Researcher: What surface does this 68-residue minibinder cover on prefoldin subunit alpha from Candidatus Hadarchaeia?

The target sequence is: MDRLTSDERARLQQVVSLLNNYQAAVESLRNHISMLTSSLTEVSMTIDAIKTVKDLRPGTDILVPLGSDSFISAKISDSDKVLTGLGADVVAERSASDALKFLESRTSELEEAARRAREELRRVEERIESLRPEAEKILNKTRESTRGQSADV

The starting binder is: SRAERIDARFQVLSRTVRKMLGTGYPYVLLALDAPGRDDRARVESLAVGLRLKREFGNRLIIAPVPIQ

Modeller: It covers one face of a target helix, around S38 to T52, and the neighbouring strands bearing L63, P65 and F71. All structures and outcomes here are computed, not measured.

Researcher: Is the binder mutation Y27K favourable for binding?

Modeller: No, it is predicted to be highly unfavourable. Y27, on the binder's first strand, rests against target T52, L56 and T60 and forms a backbone hydrogen bond with L63. With lysine, the binder cannot be placed reliably. The ring probably supplies a broad packing surface that a flexible, charged chain cannot.

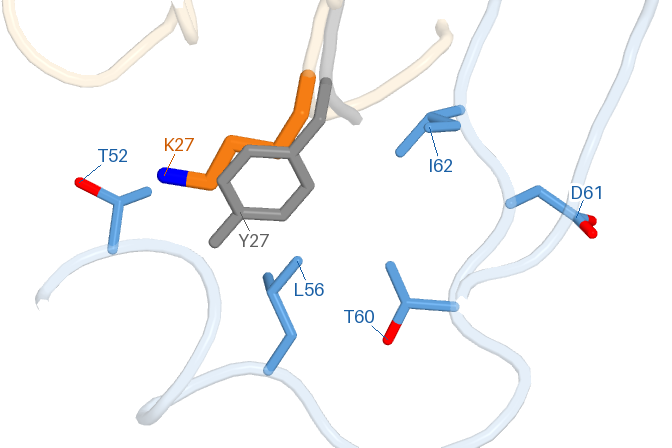
Y27K beside target T52, L56, T60, D61 and I62, with the old side chain gray, the new one orange and target residues blue. In every panel, a dashed line is a polar contact in that particular model; the discussion ignores those that don't recur across predictions.

Researcher: Would L50F be preferred over the incumbent, our best design so far?

Modeller: No, the incumbent is predicted to bind far better. L50, on the binder's second helix, meets target T41 and M45. The variant has no dependable binding mode, perhaps because a rigid ring is too bulky between the helices.

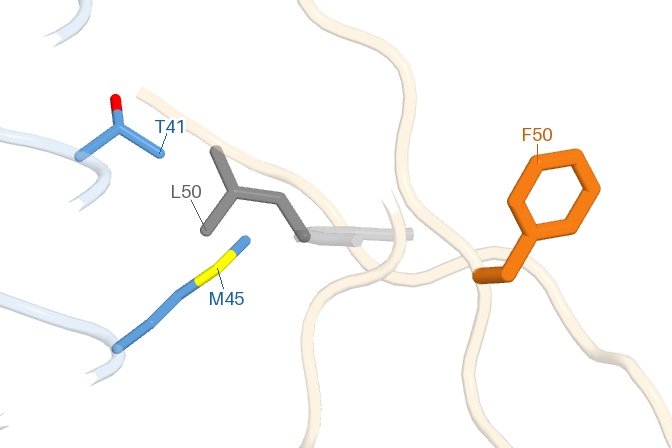
L50F laid onto the earlier design's pose, with target T41 and M45.

Researcher: Does L46I with I62M enhance affinity?

Modeller: No, predicted affinity is diminished. Binder L46, on the second helix, contacts target S38, T41, E42 and M45, while binder I62, on the second strand, grazes M45 and A49. The variant's placement is uncertain, and neither mutation can be blamed alone.

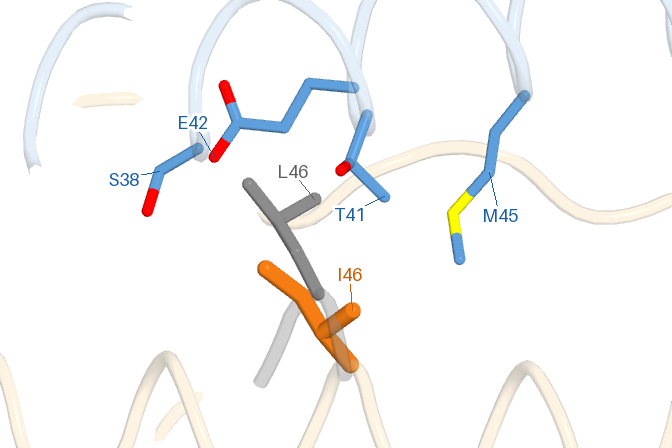
L46I with target S38, T41, E42 and M45.

Researcher: Does K19A with K53H sacrifice binding strength?

Modeller: Yes, a great deal of predicted strength is lost. K19, on the binder's first helix, forms a salt bridge with target D69, and K53, on the second, skims target D48 and T52. No convincing complex emerges. Losing the bridge may contribute, but the two effects are entangled.

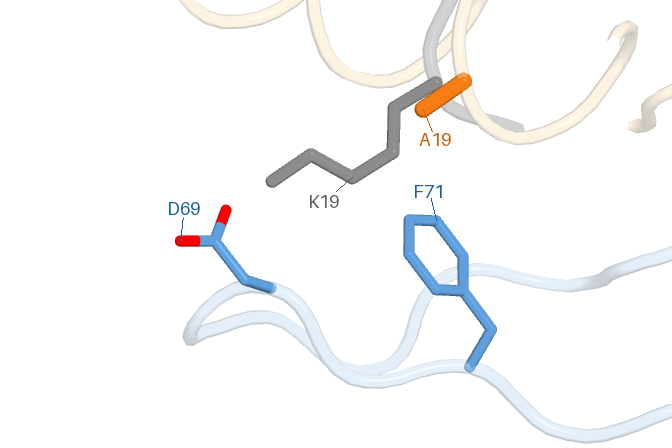
K19A with target D69 and F71.

Researcher: Does M20G leave binding unchanged?

Modeller: No, predicted binding rises sharply. M20, on the binder's first helix, presses against target L63, P65 and F71, whereas glycine only brushes L63 and F71. Binder T16 and V28 now reach target P65, although binder L29 loses target V64. Removing bulk may let the neighbours settle closer. This variant becomes the incumbent.

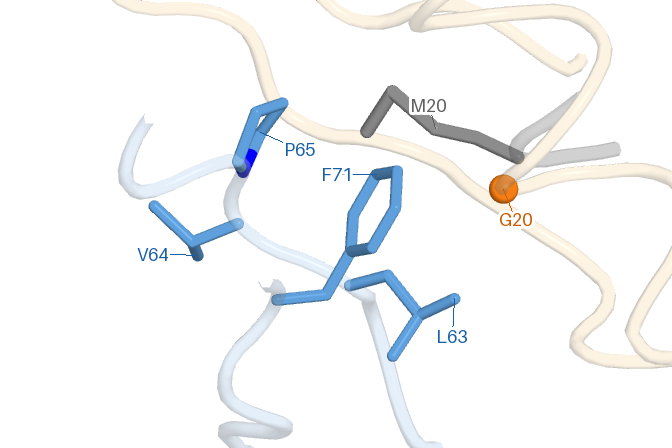
M20G with target L63, V64, P65 and F71.

Researcher: Is T16F a favourable change?

Modeller: No, the prediction is unfavourable. On the binder's first helix, threonine contacts target P65 and F71, and phenylalanine adds G67 and D69. Touching more need not help: the ring may crowd that loop or shield its aspartate from water.

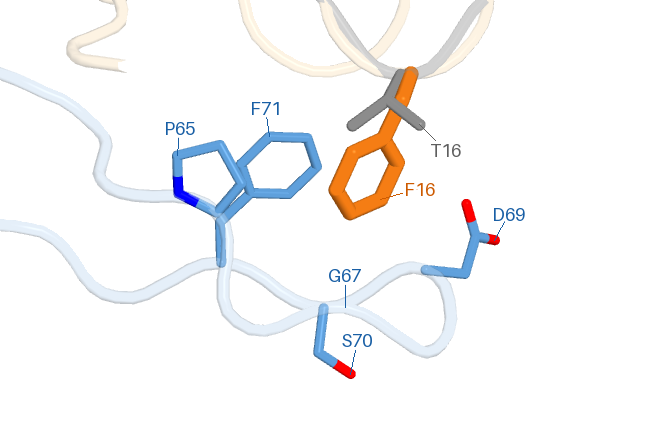
T16F with target P65, G67, D69, S70 and F71.

Researcher: Would a variant with D39L and V43E be preferred?

Modeller: Yes, it is predicted to bind better, and both mutations carry forward. On the binder's second helix, D39 has no lasting contact, while leucine lies against target S34 and M35. V43 skims target S34 and S38, while glutamate hydrogen-bonds to S34. Leucine suits a nonpolar methionine neighbour, but this variant cannot apportion the credit.

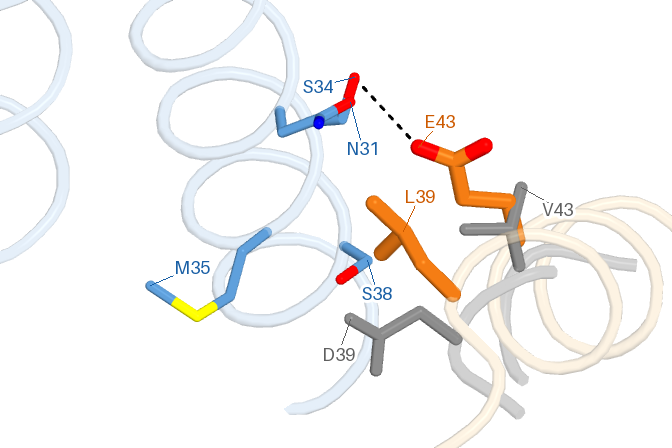
D39L and V43E with target N31, S34, M35 and S38.

Researcher: Does Y25I show enhanced affinity over the incumbent?

Modeller: No, predicted affinity is comparable, so Y25 stays. From a binder loop, tyrosine contacts target D61, L63 and S73. Isoleucine trades S73 for target I62, apparently an even exchange.

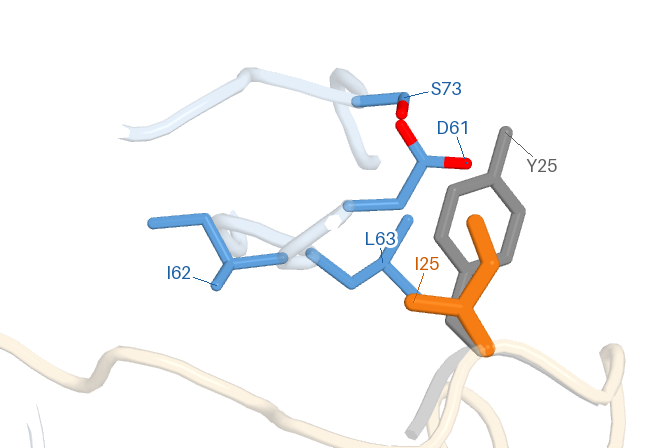
Y25I with target D61, I62, L63 and S73.

Researcher: Does I61L sacrifice binding strength?

Modeller: Yes, modelled strength falls. Either side chain, on the binder's second strand, meets target A49 and T52. Elsewhere, binder L29 and I62 gain target V64 and M45 respectively, and binder T23 loses target L63. These shifts do not clearly explain the decline.

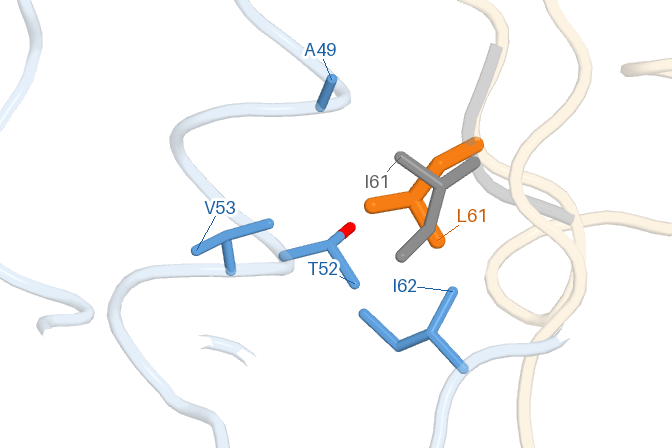
I61L with target A49, T52, V53 and I62.

Researcher: Does L46K leave binding unchanged?

Modeller: No, predicted binding drops steeply. Lysine keeps target S38 and T41, adding a hydrogen bond to S38, but gives up E42 and M45. Binder R42 also loses its packing against S38 and its salt bridge with target E42. A charge seems poorly suited to this closely packed site.

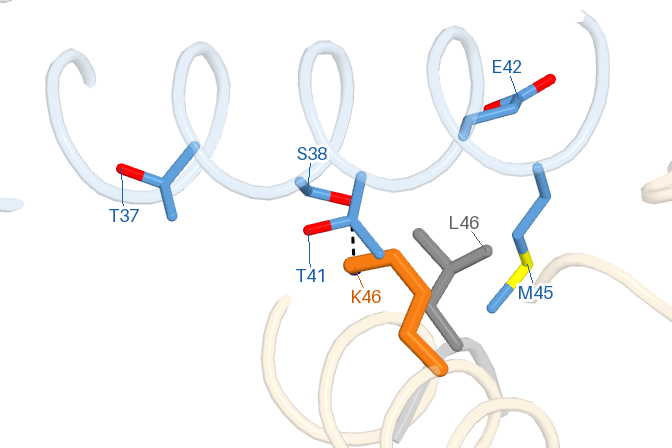
L46K with target T37, S38, T41, E42 and M45.

Researcher: Is V28I favourable?

Modeller: It is predicted to be neutral, so V28 stays. On the binder's first strand, isoleucine keeps target P65 and adds L63. Binder L29 gains target V64 while binder T23 loses L63, so packing may simply be redistributed.

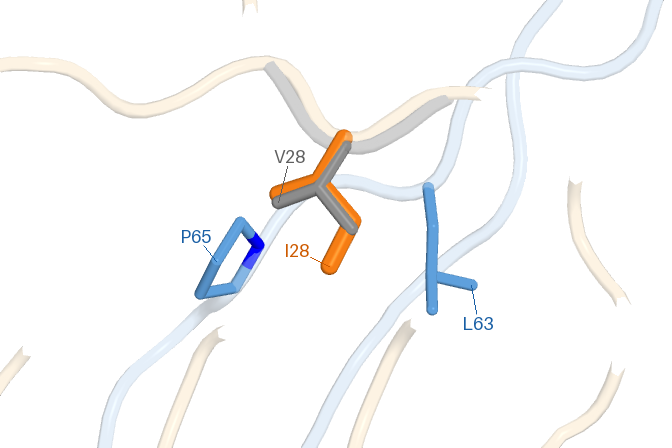
V28I with target L63 and P65.

Researcher: Would E43Q be preferred over the incumbent?

Modeller: No, neither is predicted to bind better. Glutamine loses the hydrogen bond to target S34 and only grazes S34 and S38, while binder L29 gains target I62. E43 stays, though its bond looks dispensable.

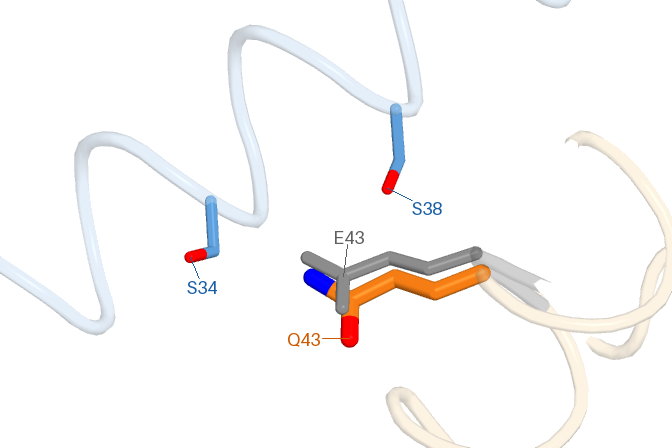
E43Q with target S34 and S38.

Researcher: Does S14R enhance affinity?

Modeller: No, computed affinity is comparable, and S14 stays. At this position on the binder's first helix, neither residue makes sustained contact with the target.

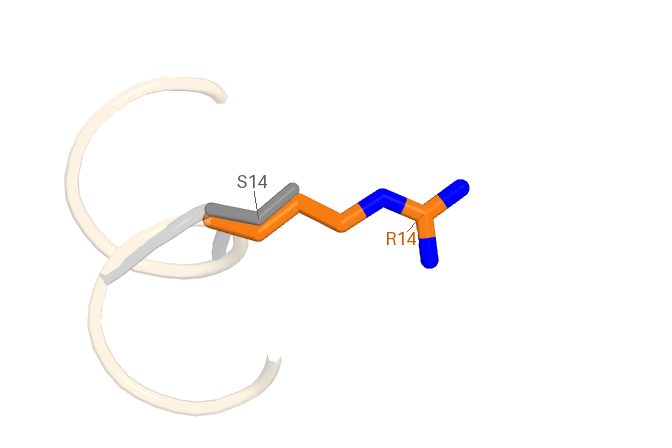
S14R, with no target residue near enough to be drawn.

Researcher: Does G36Q sacrifice binding strength?

Modeller: No, predicted strength improves, and the mutation is kept. Glycine in this binder loop has no persistent target contact, and glutamine only just reaches target E42. So faint a contact hardly explains the gain, though replacing glycine might steady the loop.

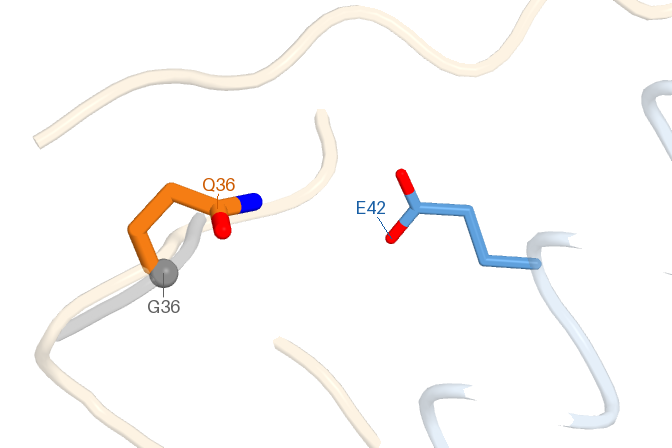
G36Q with target E42.

Researcher: Does T23Y with E43N leave binding unchanged?

Modeller: Yes, predicted binding is about the same, so neither is kept. T23, on the binder's first helix, brushes target L63, whereas tyrosine leans on target F71. Asparagine preserves the hydrogen bond to target S34. Both mutations could be neutral, or they could cancel.

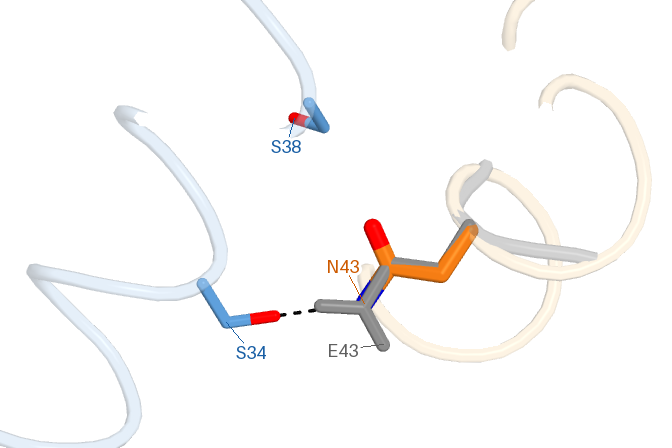
E43N with target S34 and S38.

Researcher: Is A34V a favourable change?

Modeller: Yes, it is predicted to be favourable, and it joins the incumbent. On the binder's first strand, both residues merely graze target E42. Binder R42 gains a hydrogen bond to target S39, while binder E43 loses its bond to target S34. The benefit may be indirect, through a shift of the second helix.

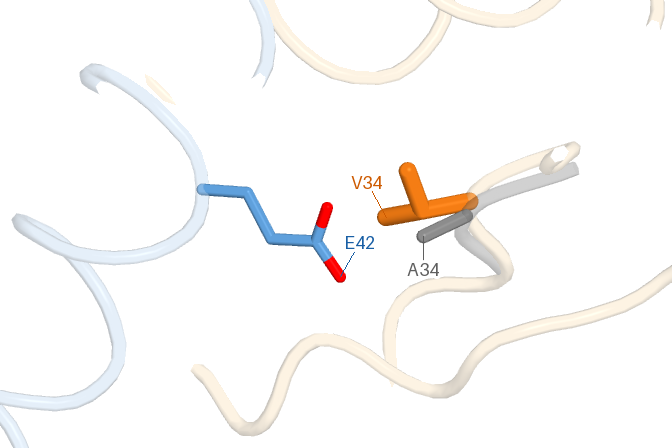
A34V with target E42.

Researcher: Would K53H alone be preferred?

Modeller: No, the incumbent is expected to bind better. Binder K53 now forms a salt bridge with target D48, which histidine scarcely reaches. Being shorter and mostly uncharged, histidine probably cannot replace that pairing, even though binder I61 gains target V53.

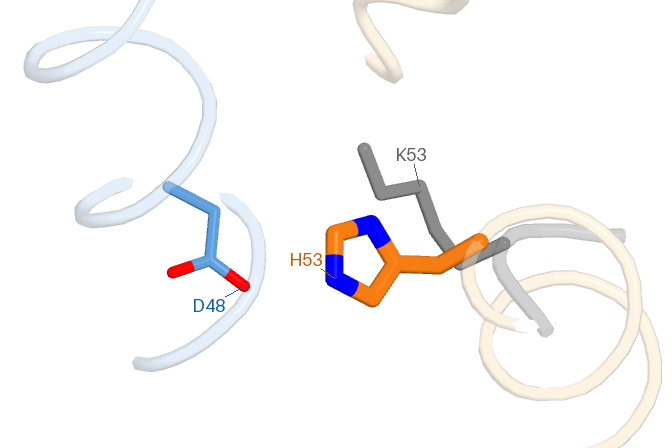
K53H with target D48.

Researcher: Does Y25Q enhance affinity?

Modeller: No, modelled affinity is comparable, and Y25 remains. Glutamine keeps target L63 but loses D61 and S73. Taken with Y25I, this suggests the ring is optional here.

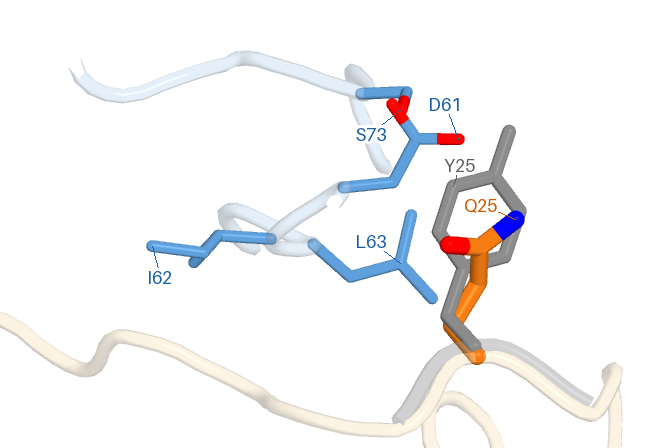
Y25Q with target D61, I62, L63 and S73.

Researcher: Does L30Y sacrifice binding strength?

Modeller: Yes, the predicted loss is large. L30, on the binder's first strand, has only glancing contact with target P65, yet the variant cannot be placed with confidence. That contact offers little explanation; tyrosine might disturb the binder's own packing.

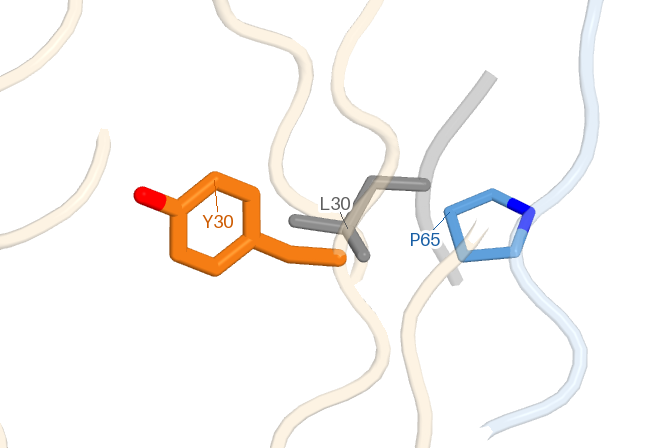
L30Y laid onto the earlier design's pose, with target P65.

Researcher: Which design is best overall?

Modeller: The one combining M20G, A34V, G36Q, D39L and V43E. It is predicted to bind far better than the start, with a confidently modelled interface.

Its sequence is: SRAERIDARFQVLSRTVRKGLGTGYPYVLLALDVPQRDLRAREESLAVGLRLKREFGNRLIIAPVPIQ

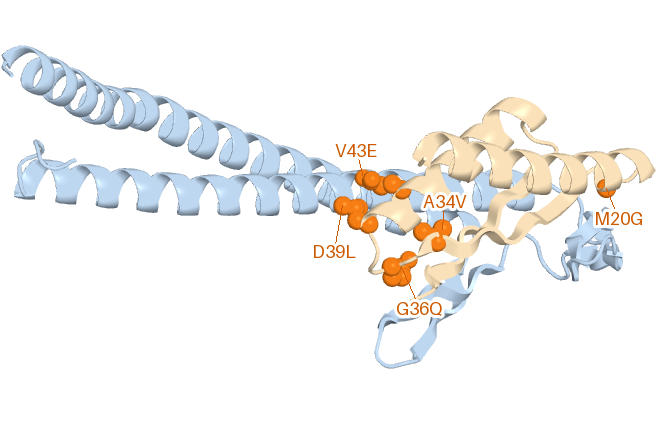
The whole final complex, with the target pale blue, the binder pale orange and side chains that differ from the start as orange spheres.

Researcher: What does this target want from a binder?

Modeller: Along the target helix, the predictions favour well-fitted aliphatic side chains: binder L46 and L50 against target T41 and M45, and binder I61 against A49 and T52. Along the target strands, they favour tyrosine at binder position 27, whose backbone pairs with target L63, as does that of binder L29. Positive binder residues K19, R42 and K53 meet target D69, E42 and D48 respectively, though only K53 is tested alone.

Elsewhere on the binder, they favour glycine over methionine at 20, valine at 34, glutamine at 36, and L39 together with E43, while positions 14, 25, 28 and 43 tolerate some change. They argue against lysine at 27 or 46, aromatic bulk at 16, 30 or 50, histidine at 53, and even the modest reshaping of isoleucine to leucine at 61.